Client: A lysine on one helix of my target, an Aspergillus Ecp2 effector protein domain-containing protein, forms salt bridges with three aspartates of my starting nanobody.

Target: MRLSLITLFAAPFAAMTSAHTVNCWGKALHPEKNDLETIIRYVNKRIAIAKEAGTWINEVIHPNSCVYIACVKDLAISVRACNIGKQTIRPSLQNVANTMNVILNDCTEEYDGKKVSGGVVDHPDGYQLIVQEDDTCKY

Starting nanobody: EVQLVESGGGLVQAGESLRLSCAASGSIANADYVGWYRQPPGKQREGVAAILKYGQKLYAESVKGRFAISKANAKNTVYLQMNSLRPEDTAVYYCKVDYDDVDYWGQGTQVTVSS

The predicted pose of the binder on its target:
Amino acid sequence: MRLSLITLFAAPFAAMTSAHTVNCWGKALHPEKNDLETIIRYVNKRIAIAKEAGTWINEVIHPNSCVYIACVKDLAISVRACNIGKQTIRPSLQNVANTMNVILNDCTEEYDGKKVSGGVVDHPDGYQLIVQEDDTCKY
Amino acid sequence: EVQLVESGGGLVQAGESLRLSCAASGSIANADYVGWYRQPPGKQREGVAAILKYGQKLYAESVKGRFAISKANAKNTVYLQMNSLRPEDTAVYYCKVDYDDVDYWGQGTQVTVSS
Repeated sequence: MRLSLITLFAAPFAAMTSAHTVNCWGKALHPEKNDLETIIRYVNKRIAIAKEAGTWINEVIHPNSCVYIACVKDLAISVRACNIGKQTIRPSLQNVANTMNVILNDCTEEYDGKKVSGGVVDHPDGYQLIVQEDDTCKY
Repeated sequence: EVQLVESGGGLVQAGESLRLSCAASGSIANADYVGWYRQPPGKQREGVAAILKYGQKLYAESVKGRFAISKANAKNTVYLQMNSLRPEDTAVYYCKVDYDDVDYWGQGTQVTVSS
């Protein structure tokens, strides 16, 4: 009697190194690179303080709606996350911060003698991140 | 160098309120964040509440809805309003101010909540 050996290959859990789509010029006006970097440092500080308080920050985004990750009056820049799907999503603030670094890495260029960095990322977790110049912010 | 002096601690009964103050010797308007931390007896120091530079507030889950952090920039003072106090809130409470990753701490004020 031969025992059939069924070999189960466990697929490795893929890190989210994944298929996002970047558009550097679609909805972005030319926000300065240094201003995006300031927002990223601010967001990283929020994450660190939450960890010190034993808590996590998730962005709750209902279908067909956006939340502001940052809207900074003095820097004239905003970062929004918009849910383009049909179900409420709850990305971690760390996941969103990583996506802001995608814009910083892929969309930095020279414009009118300054470094600028803005654009749109379609994230595989179902949100669209929008980094743009914005003069409507109140903070 | 910024000096921080906490006040307003004491002994209270469970369910009562207490307001802590933290006076800073320098401007807190340009701080990256200000916050309150606590060290319960025999435990490590833990975060309680913070106000970040652009006005966002964070709370530990155990105090959310009961504690309120605020600041008065004109007075260089940070406050912690503590309502519905529980024995588990017993700790030394510390004020912190952060400027560009340089932290300044107060000496601490004792809060003791009896049942």

What surrounds that lysine?

Consultant: All structures and outcomes here are computed predictions, not laboratory measurements. The lysine is K45, and its helix also presents Y42, R46 and I49 to the nanobody's CDR2 loop. Further along, target E52 hydrogen-bonds to the nanobody's framework at Y37 and G47. Numbering is sequential along each chain, without an antibody scheme.

Client: Binder Y33 rests against target K45 and I49, while Q56 hydrogen-bonds to target Y42 and touches R46. What about Y33S with Q56I?

Consultant: That is expected to hurt, so the starting design stays. No reliable pose emerges. Losing an aromatic ring or a polar amide could be responsible, but this mutant cannot separate them.

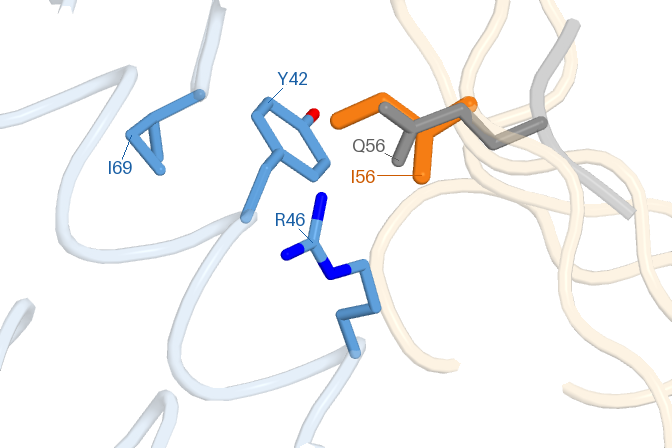
Q56I beside target Y42, R46 and I69, with the old side chain gray, the new one orange and target residues blue. Here and below, any dashes link polar atoms that lie close in one sampled model; the discussion ignores those that don't recur across predictions.

Client: Binder D32 and D98 both pair with target K45. How do D32N and D98P fare together?

Consultant: They are expected to hurt badly, and neither is kept. The nanobody cannot be placed with confidence. Two negative charges vanish at once, and proline may distort CDR3, though each change's share is unknown.

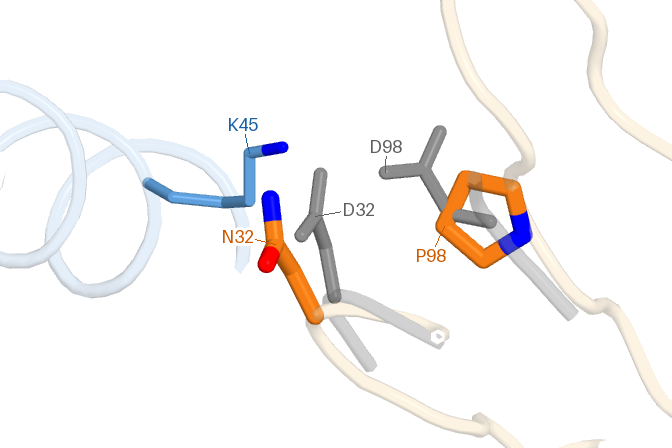
D32N and D98P near target K45, with the mutant laid onto the earlier pose.

Client: And L52F? That binder leucine lies against target Y42, R46 and I49.

Consultant: This change is expected to help, making the mutant the best design so far. Phenylalanine keeps those neighbors and adds target K45, while binder L58 reaches target A50. The broader ring probably covers the helix better, although the framework's hydrogen bonds to target E52 disappear.

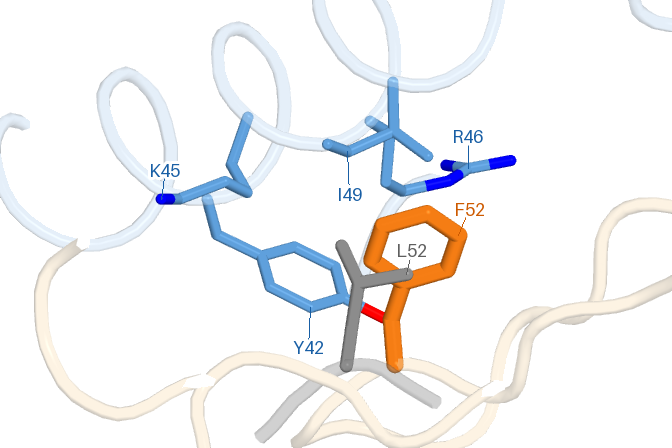
L52F among target Y42, K45, R46 and I49.

Client: With F52 in place, what does Y54E do? The tyrosine touches target Y42 and V72, and its backbone hydrogen-bonds to Y42.

Consultant: Expect it to hurt; Y54 stays. Glutamate contacts target Y42 and Y139 but misses V72. Binder F52 and Q56 also lose Y42, although the bonds to target E52 return. A charged side chain seems poorly suited to this largely nonpolar patch.

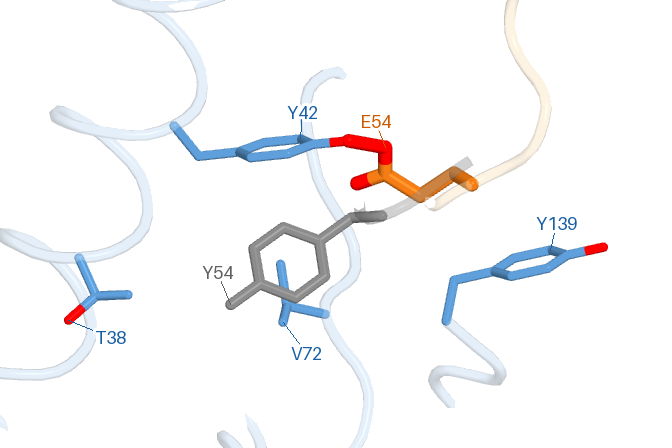
Y54E with target T38, Y42, V72 and Y139.

Client: Suppose Q56K comes with D98Q. Binder Q56 touches target R46 and hydrogen-bonds to Y42 and the I69 backbone, while D98 has its salt bridge to target K45.

Consultant: Together they are expected to help, and both join F52 in the best design so far. K56 lies along target R46 and hydrogen-bonds to the Y68 backbone, while Q98 hydrogen-bonds to target K45. The framework regains its bonds to target E52, though binder D32 stops packing against K45 and Y54 loses its backbone bond. A neutral partner for K45 apparently suffices at position 98, but neither change can take sole credit.

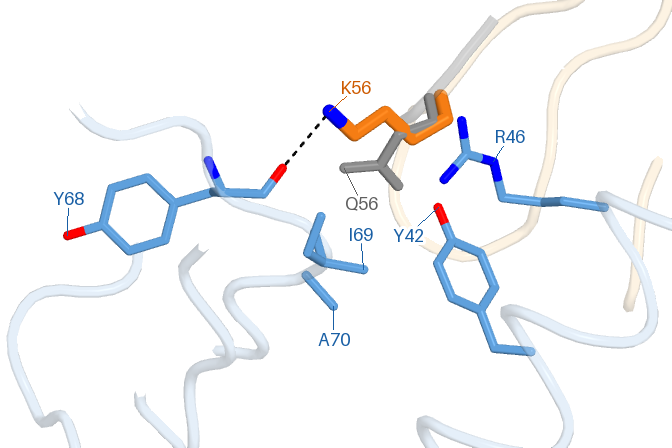
Q56K with target Y42, R46, Y68, I69 and A70.

Client: Binder F52 covers the target helix from Y42 to I49, and L58 meets target I49, A50 and I57. What happens with F52S and L58I?

Consultant: This pair is expected to hurt severely and is dropped. The nanobody adopts a different pose, with S52 hydrogen-bonding to target D135 and I58 against target A28 and L29. The combined changes probably dismantle the hydrophobic center of the interface.

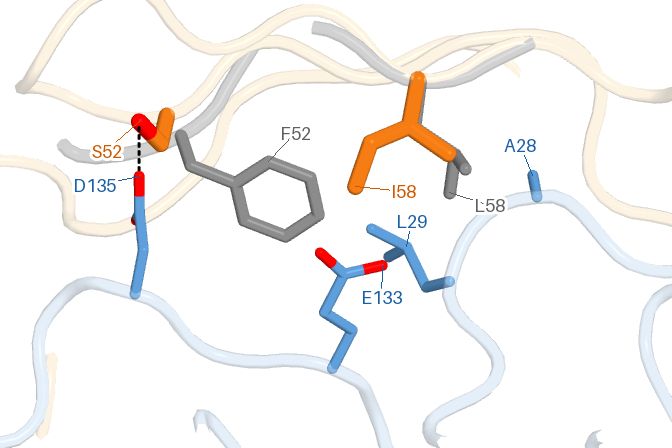
F52S and L58I with target A28, L29, E133 and D135, with the old binder laid onto the new pose.

Client: What about L58Q alone, at that contact with target I49, A50 and I57?

Consultant: Glutamine is expected to hurt, so leucine remains. Q58 hydrogen-bonds to target R46 and keeps I57, but leaves I49 and A50. Binder K56 ends up near the like charge of R46, and binder E61 loses a hydrogen bond to target T55. The new polar bonds seemingly cannot repay those costs.

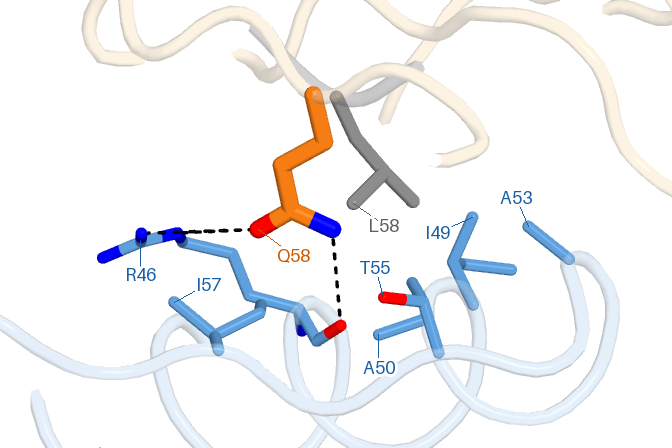
L58Q among target R46, I49, A50, A53, T55 and I57.

Client: Binder Y59 only grazes target T55. Does Y59S matter?

Consultant: It is expected to make little difference, and the best design so far keeps Y59. Serine grazes T55 too, while binder L58 loses target I57. Position 59 probably contributes little directly.

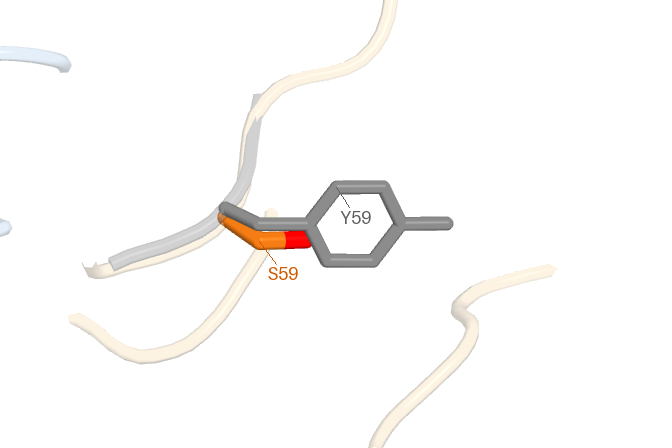
Y59S, with no target residue close enough to be drawn.

Client: How about K96E, where the binder lysine just brushes target E52?

Consultant: Expect that to hurt greatly, so K96 stays. There is no dependable pose to inspect. Reversing the charge may repel E52 or unsettle the already acidic CDR3.

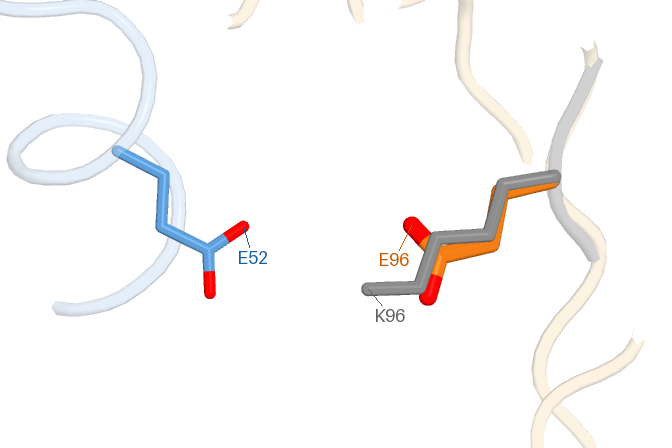
K96E near target E52, with the mutant laid onto the earlier pose.

Client: Binder K53 makes only glancing contact with target Y42 and Y139. What does K53Y bring?

Consultant: It is expected to hurt a great deal and is not kept. Y53 settles against target Y42 and hydrogen-bonds to D74. However, binder Y33 loses target K45, F52 loses Y42, and Y54 trades V72 for R46 and A70. Binder K56 also nears the positive R46. The added ring appears to disrupt its neighbors' fit.

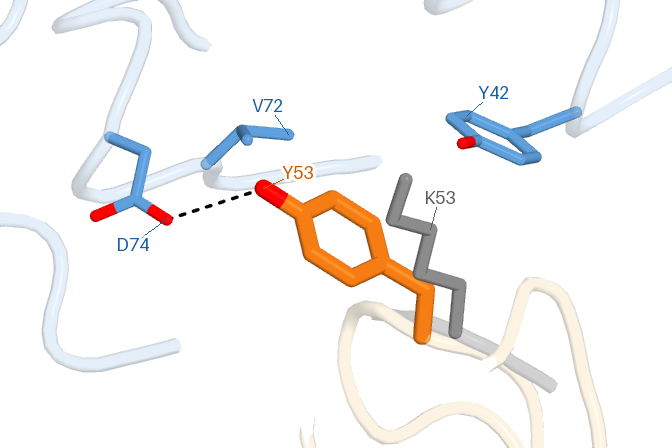
K53Y with target Y42, V72 and D74.

Client: F52Y adds a hydroxyl to the ring lying on target Y42, K45, R46 and I49. How does that fare?

Consultant: The hydroxyl is expected to hurt sharply, leaving F52 in place. Tyrosine hydrogen-bonds to the target R46 backbone and loses K45, which binder D32 now touches. Burying a polar group here may cost more than its bond returns.

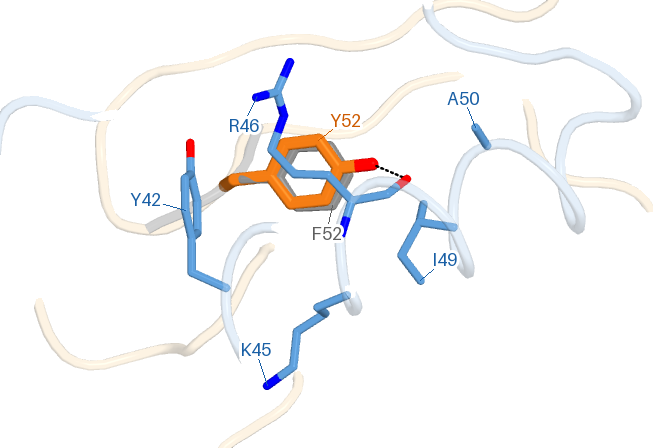
F52Y among target Y42, K45, R46, I49 and A50.

Client: And G55Y? That binder glycine hardly reaches target Y42 and Y139.

Consultant: This one is expected to hurt, so glycine stays. Y55 leans on target Y139, and binder D32 on target K45. Those gains do not explain the result; perhaps the turn needs glycine's backbone freedom.

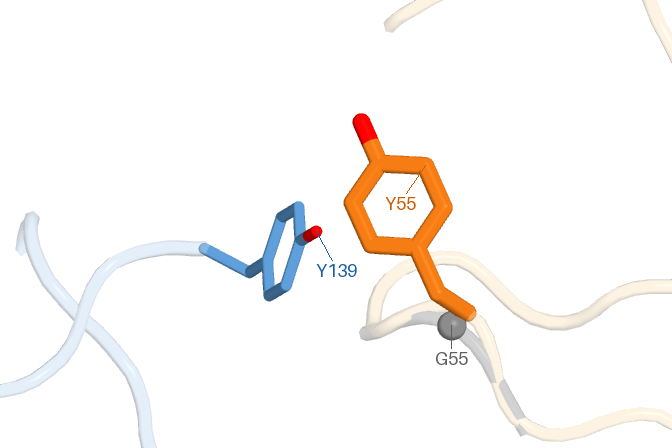
G55Y beside target Y139.

Client: What if G55A, at that same marginal contact, accompanies Y54H, replacing the ring on target Y42 and V72?

Consultant: The combination is expected to hurt, and neither is carried forward. H54 keeps both contacts, and both new residues reach target Y139. Yet binder F52 loses target Y42 and K45, and K56 approaches the like charge of target R46. Either change might reshape the loop at F52's expense.

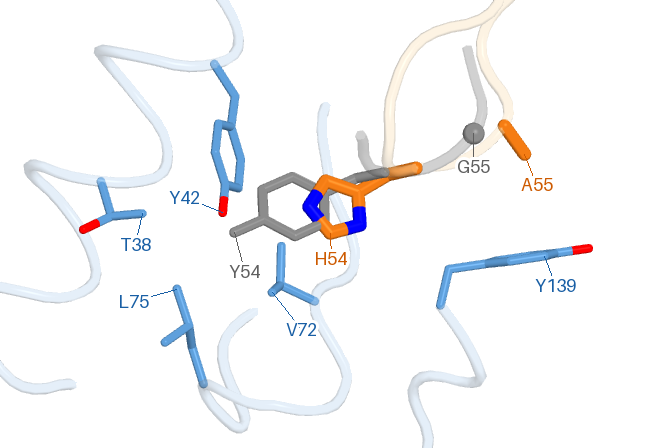
Y54H and G55A with target T38, Y42, V72, L75 and Y139.

Client: Consider L58Q with D100S. Binder L58 sits against target I49, A50 and I57, while D100 has no consistent target contact.

Consultant: They are expected to hurt heavily, so the best design so far stands. The pose shifts, Q58 again hydrogen-bonds to target R46, and S100 finds no steady partner. Since L58Q alone does less harm, D100S seems to add to it, for reasons the contacts do not reveal.

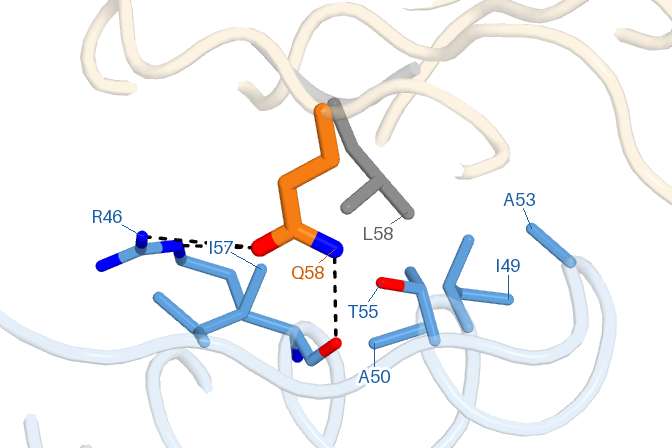
L58Q in the double mutant, with target R46, I49, A50, A53, T55 and I57.

Client: Binder D101 forms a salt bridge with target K45. What about D101E?

Consultant: It is expected neither to help nor to hurt, and D101 stays. Glutamate makes the same bridge, suggesting that either length serves.

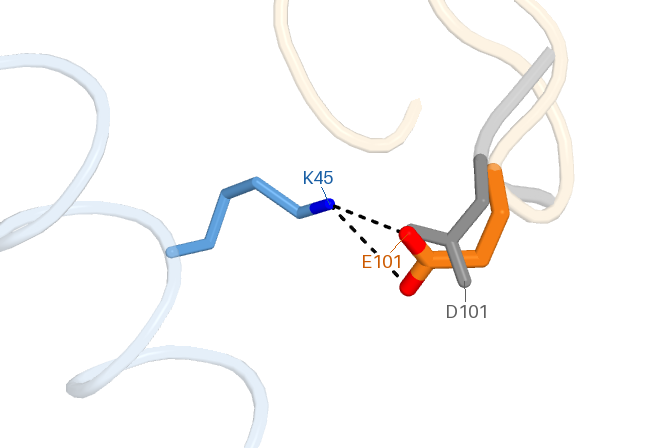
D101E beside target K45.

Client: Which design comes out best overall?

Consultant: The one carrying L52F, Q56K and D98Q. It is predicted to be far better than the start, with a confidently modelled interface.

Final nanobody: EVQLVESGGGLVQAGESLRLSCAASGSIANADYVGWYRQPPGKQREGVAAIFKYGKKLYAESVKGRFAISKANAKNTVYLQMNSLRPEDTAVYYCKVQYDDVDYWGQGTQVTVSS

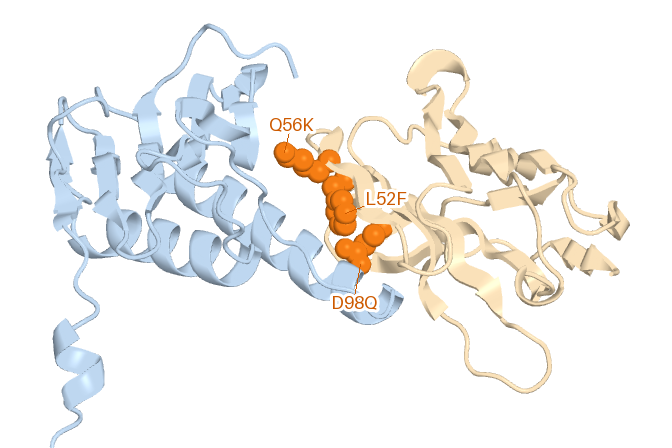
The final complex, with the target pale blue, the binder pale orange and the L52F, Q56K and D98Q side chains as orange spheres.

Client: So what does this target want from a binder?

Consultant: The predictions favor hydrophobic cover for its helix: binder F52 across target Y42 to I49, L58 against I49, A50 and I57, and Y54 against Y42 and V72, with binder Y33 alongside. Around target K45, they favor an acid at binder 101 and accept glutamine at 98, paired with a lysine at 56 that reaches the target backbone. Framework Y37, G47 and E61 supply hydrogen bonds to target E52 and T55.

They also favor keeping binder K53, G55 and K96, however slight their contacts. They disfavor a hydroxyl at 52, an amide at 58, acids at 54 or 96, and bulky rings at 53 or 55, even where those bring new contacts.